Client: What surface does this nanobody cover on the target, a DUF3168 domain-containing protein from Alphaproteobacteria?

Target sequence: MSAGWELQKAVYDALSVPGVLAAPVYDDVPQGAAMPYVAIGDSTIALAGSKTDDGEDHSLTLHVWSQYAGRRETKELLGQIKAALHGRPLVLSGHALVRLRFDFASDFADVDEQTRHGVIRFAALTNPD

Starting nanobody: QVQLVETGGGLVQAGGSLRLSCAASGNSISGYNVGWYRQAPGKQRELVAAIFSNGGTKYADSVQGRFTISRDNAKNAVYLQMNSLTPEDTAVYFCNAVPSLGSSYREAQDYWGQGTQVTVSS

This is the structural model for those sequences.
Amino acid sequence: MSAGWELQKAVYDALSVPGVLAAPVYDDVPQGAAMPYVAIGDSTIALAGSKTDDGEDHSLTLHVWSQYAGRRETKELLGQIKAALHGRPLVLSGHALVRLRFDFASDFADVDEQTRHGVIRFAALTNPD
Amino acid sequence: QVQLVETGGGLVQAGGSLRLSCAASGNSISGYNVGWYRQAPGKQRELVAAIFSNGGTKYADSVQGRFTISRDNAKNAVYLQMNSLTPEDTAVYFCNAVPSLGSSYREAQDYWGQGTQVTVSS
């Protein structure tokens, strides 16, 4: 399977371990999903900038959706995602995860005053096995 | 649907070892990520170790180096080898199974065993 799919699978599996997040994580958000939840969003994949390997750079974005009054729930979920993924040696079938690194996180109110949205991004480098 | 039964608990002296088994029925365990959790009286249930469908593992800091999680898909079981036990390891141990992404992701629910007691005497 592609490095992109194996990375997405490994991230989903790591976040879905009971007790890691205080909310469910979805790869494909069901219609009407109750908040809070975490959604694995878009990713991009490019050849690694190094001339010495066949590696790929990945940018992976996750989203937090919350209707808690205030910013606490969103910020706590973003922190849990970071703790679960940053620097962690996830196993990807058929690929090596060279590094997985927190890039940034941001949170803001949606147009709906009752909804808060968090965004967190990770950079990953993978090599073929 | 998978059903989980834990065995292998009991009373052991500090410094001793136990091996817990989580036997699955109803479905093959190969499509699941499996974790061992423990809960001591008056404390929250905590993750001890997890093994993913692809063979990756995760351990709580308090058990790293002492405990080993493994899976045997042919026997439809997951094991927790617990070495160098201390009284702080005393708890009810539960196994949990969650469908891995790409195997049965439409089934978005956890399965839990009933637990097995581990008691470590000083």

Consultant: It covers a helix near the target's N-terminus, including K9, Y12 and D13, the following loop with V17 and P18, and loop patches around D27 and V91. Numbering runs sequentially along each chain, without an antibody scheme. All structures and binding outcomes here are computer predictions, not measurements.

Client: Is binding tighter or looser after N33->P in the binder's CDR1?

Consultant: Far looser, by prediction. Binder N33 rests against target D13 and hydrogen-bonds to it. Proline cannot donate that bond and also constrains the backbone, either of which could explain why the variant finds no reliable placement.

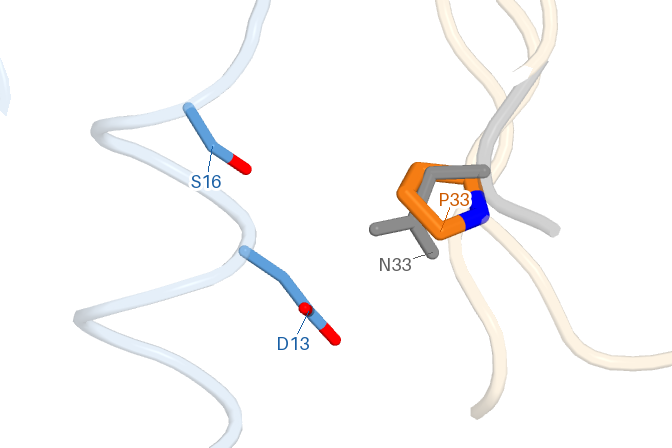
N33->P overlaid on the earlier pose near target D13 and S16, with the old side chain gray, the new one orange and target residues blue. Dashes in these pictures mark polar contacts in a single prediction; the discussion ignores those that don't recur across predictions.

Client: Does the K58->Q variant, in CDR2, hold onto the target as well as before?

Consultant: Yes, and it is predicted to hold even better, so it becomes the current lead. Binder K58 only grazes target V20, and Q58 only grazes target V17. Removing a positive charge may help, but such faint contacts do not explain the gain.

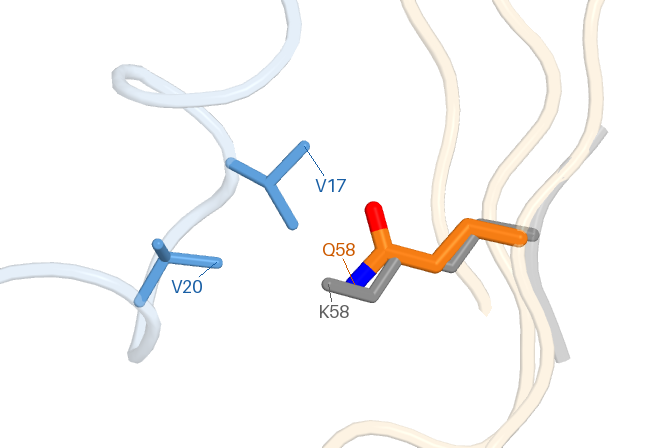
K58->Q beside target V17 and V20.

Client: Is binding lower or higher after N54->L, also in CDR2?

Consultant: Predicted binding is much lower. Binder N54 lies against target V91 and hydrogen-bonds to its backbone, which a leucine side chain cannot do. The binder shifts to a different pose, where L54 meets target A22, E73 and L77 and forms a backbone-to-backbone hydrogen bond with A22. That suggests the original bond helps set the orientation.

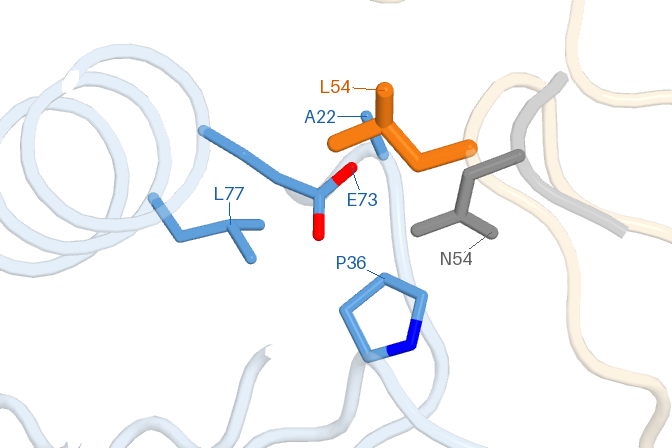
N54->L with the old binder overlaid on the new pose, near target A22, P36, E73 and L77.

Client: Would swapping the current lead for the N33->Q variant improve our hit?

Consultant: No, it is a large predicted setback. Glutamine keeps the amide that binder N33 offers target D13, yet no convincing complex emerges. Its extra carbon probably carries the amide beyond where the hydrogen bond forms well.

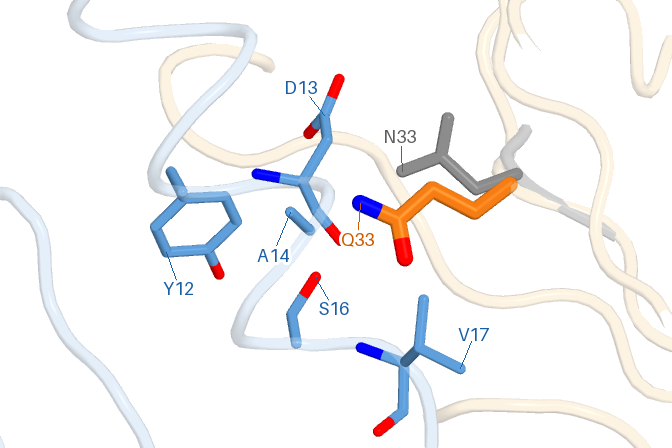
N33->Q overlaid on the earlier pose, among target Y12, D13, A14, S16 and V17.

Client: Tighter or looser after N54->D?

Consultant: Much looser in the model, with no dependable pose. Aspartate is about the size of asparagine, but its charged side chain cannot donate a hydrogen bond. The backbone at target V91 may need a donor, or the site may tolerate the charge poorly.

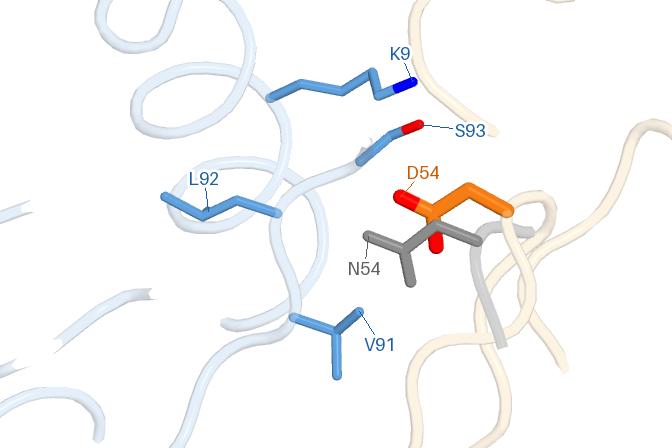
N54->D with target K9, V91, L92 and S93.

Client: Does the CDR3 variant L101->W hold on as well as the current lead?

Consultant: No, it is expected to hold less well. Binder L101 nestles among target W5, Q8, K9, Y12 and D27, while its backbone hydrogen-bonds to D13. Tryptophan keeps all of that, adding a hydrogen bond to D27 and another from its backbone to K9. The contacts therefore do not explain the loss, though the big, rigid ring may fit less comfortably.

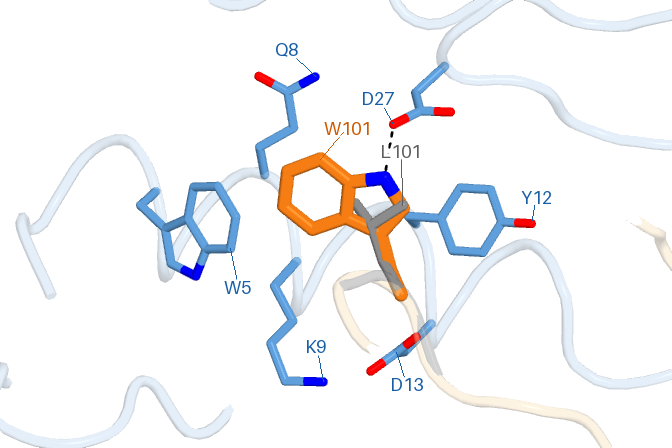
L101->W among target W5, Q8, K9, Y12, D13 and D27.

Client: Next door in CDR3, is binding lower or higher after S100->N?

Consultant: Far lower, as computed. Binder S100 only brushes target K9 and D13, yet with asparagine the binder has no trustworthy placement. A light contact need not mean spare room, and this spot may admit only a small side chain.

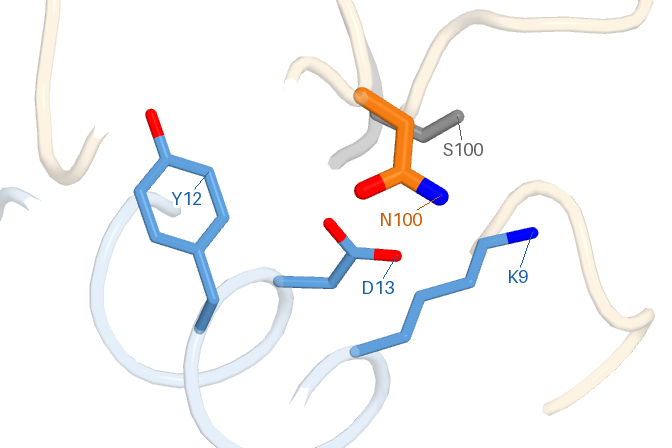
S100->N overlaid on the earlier pose, near target K9, Y12 and D13.

Client: Would adding D110->Q, further along CDR3, improve the current lead?

Consultant: Yes, it is a predicted improvement, and the current lead becomes K58->Q/D110->Q. Both the old and new side chains just skim target P18. A neutral amide might be easier than a charge to hold near that nonpolar ring, but the contacts show no clear cause.

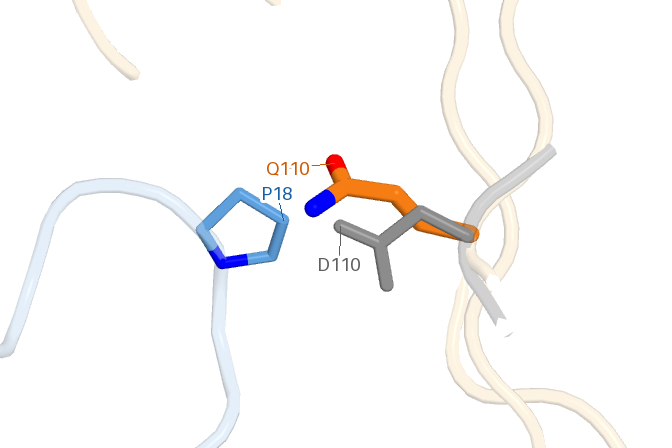
D110->Q beside target P18.

Client: Tighter or looser after S100->R?

Consultant: The prediction is far looser. Serine's light touch on target K9 and D13 gives way to a complex with no settled pose. Arginine could in principle pair with D13, but it is long and would bring positive charge near K9. As with asparagine, crowding is a plausible cause.

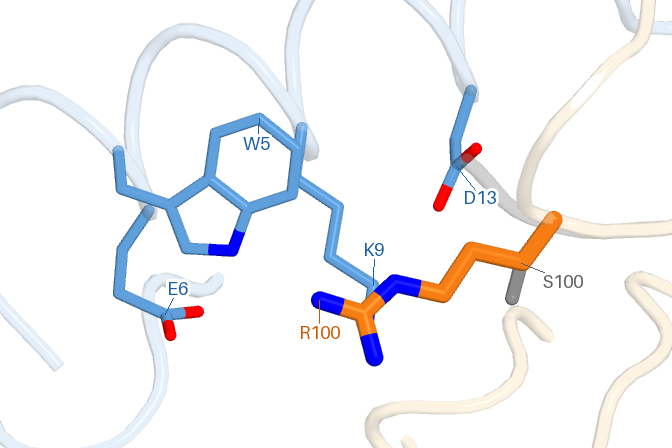
S100->R overlaid on the earlier pose, near target W5, E6, K9 and D13.

Client: Does the N33->R variant still hold on as well?

Consultant: No, its modelled hold is far weaker. Although a salt bridge might seem a fair replacement for binder N33's hydrogen bond to target D13, no credible pose results. Together with proline and glutamine, this suggests that asparagine's particular reach and shape matter more than an opposite charge.

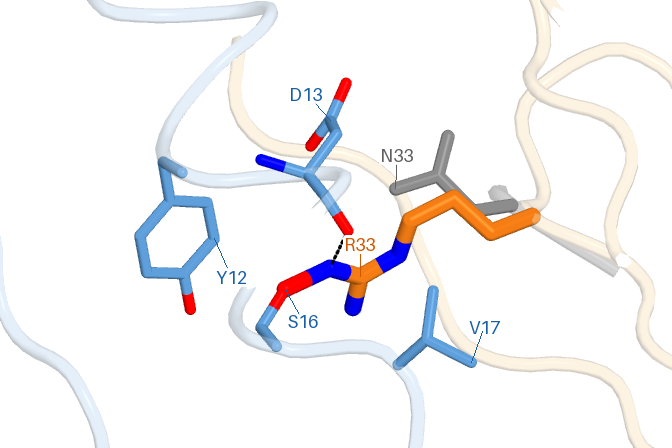
N33->R with target Y12, D13, S16 and V17.

Client: Is binding lower or higher after L101->F?

Consultant: Lower, by prediction. Phenylalanine keeps leucine's contacts with target W5, K9, Y12 and D27 and the backbone bond to D13, but loses Q8. Binder N33 also stops packing against target D13. With both aromatics falling short, the site seems better matched to a branched aliphatic side chain than a flat ring.

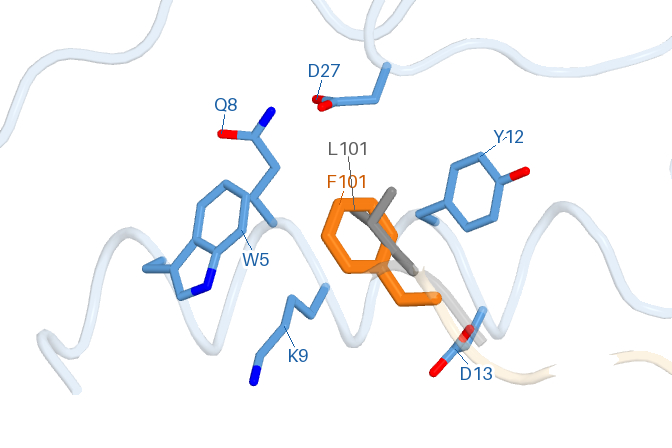
L101->F among target W5, Q8, K9, Y12, D13 and D27.

Client: Would switching to the V98->S variant, in CDR3, improve our hit?

Consultant: No, the model calls it a setback. Binder V98 sits against the ring of target P18, whereas serine hardly reaches it. The smaller, polar side chain probably gives up useful hydrophobic contact.

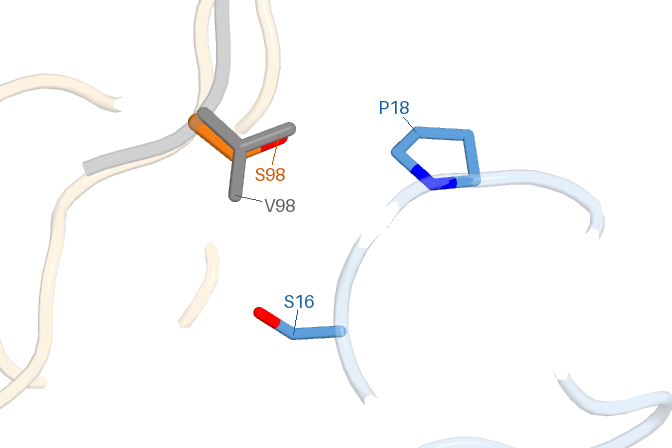
V98->S beside target S16 and P18.

Client: With D110->Q now in the current lead, is binding tighter or looser after S100->N?

Consultant: Again far looser in the prediction. Serine sits at the edge of target K9 and D13, and asparagine leaves the binder without a reliable pose. Removing the charge elsewhere in CDR3 apparently makes this position no more tolerant.

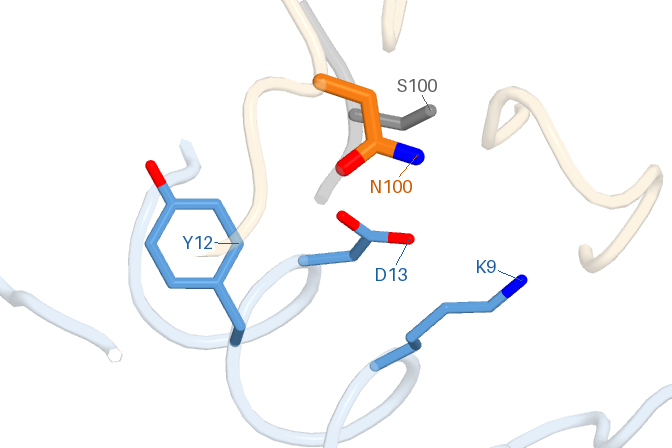
S100->N with target K9, Y12 and D13.

Client: Does the N54->W variant hold onto the target as well as before?

Consultant: No, it is predicted to hold far less well, and its placement is uncertain. Tryptophan can donate a hydrogen bond, but its bulky ring is unlikely to meet the backbone of target V91 as binder N54 does. The leucine, aspartate and tryptophan trials all point toward a compact, neutral, polar side chain here.

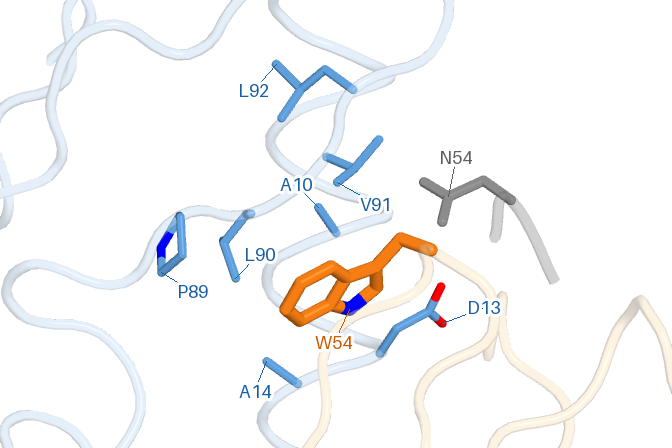
N54->W near target A10, D13, A14 and the loop from P89 to L92.

Client: Is binding lower or higher after A50->V in CDR2?

Consultant: Predicted binding is higher, and the mutation joins the current lead. Binder A50 makes no consistent contact, while valine reaches target V17, probably filling a small hydrophobic gap. Binder S100 also gains a hydrogen bond to target D13, and binder N96 and W112 regain the packing against target P18 seen in the starting design. The whole interface may be seating more closely.

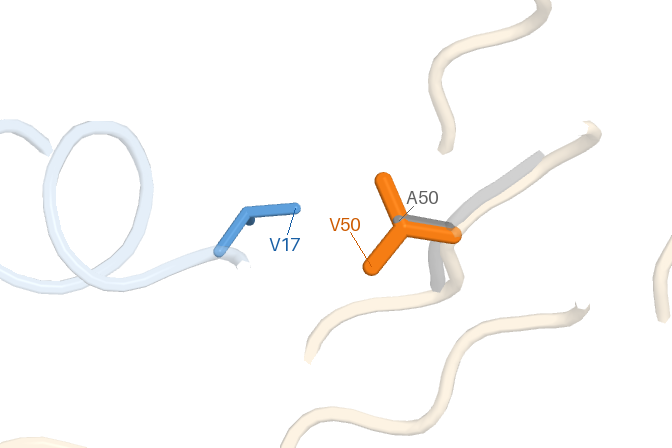
A50->V beside target V17.

Client: With that valine in place, would S100->N improve our hit?

Consultant: No, it is a large computed setback. Binder S100 now has a hydrogen bond to target D13 to lose, and the asparagine variant again lacks a convincing pose. Since it fares just as poorly in designs without that bond, size is a likelier common cause.

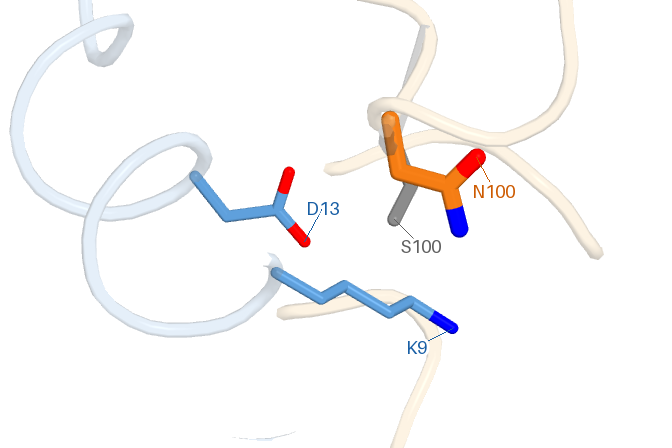
S100->N overlaid on the earlier pose, near target K9 and D13.

Client: Which design comes out best overall?

Consultant: The one carrying A50->V/K58->Q/D110->Q. It is predicted to bind far better than the starting nanobody, and its interface is modelled with confidence.

Its sequence: QVQLVETGGGLVQAGGSLRLSCAASGNSISGYNVGWYRQAPGKQRELVAVIFSNGGTQYADSVQGRFTISRDNAKNAVYLQMNSLTPEDTAVYFCNAVPSLGSSYREAQQYWGQGTQVTVSS

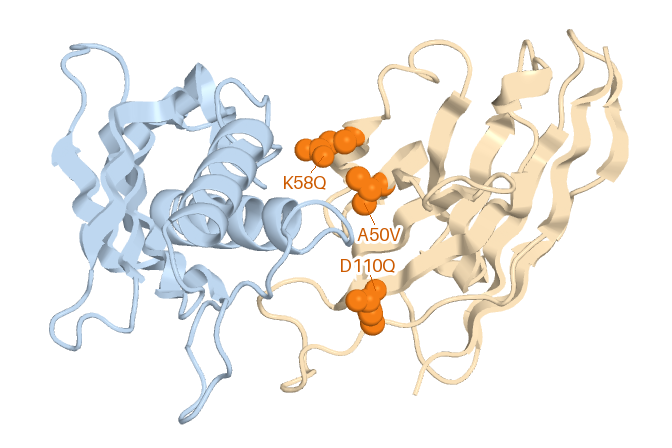
The whole final complex, with the target pale blue, the binder pale orange and the side chains of A50->V/K58->Q/D110->Q as orange spheres.

Client: So what does this target want from a binder?

Consultant: The predictions favor short, precisely placed polar groups next to snug hydrophobic packing. Target D13 takes hydrogen bonds from binder N33, S100 and the backbone of L101, while the backbone of target V91 pairs with binder N54. Asparagine at 33 and 54 and serine at 100 far outperform every alternative tried.

On the nonpolar side, target V17 is covered by binder L47, V50 and F52, with valine preferred to alanine at 50. Target P18 is surrounded by binder Y37, N96, V98 and W112, and Y37 also hydrogen-bonds to its backbone. Of that group, only V98 is tested by mutation. Against the target's helix, leucine suits binder position 101, and at the rim, neutral glutamine is favored over the original charges at 58 and 110, for reasons the contacts leave open.

The predictions argue against proline or longer side chains at binder position 33, hydrophobic or acidic replacements at 54, larger residues at 100, aromatic rings at 101, and trading valine for a small polar residue at 98.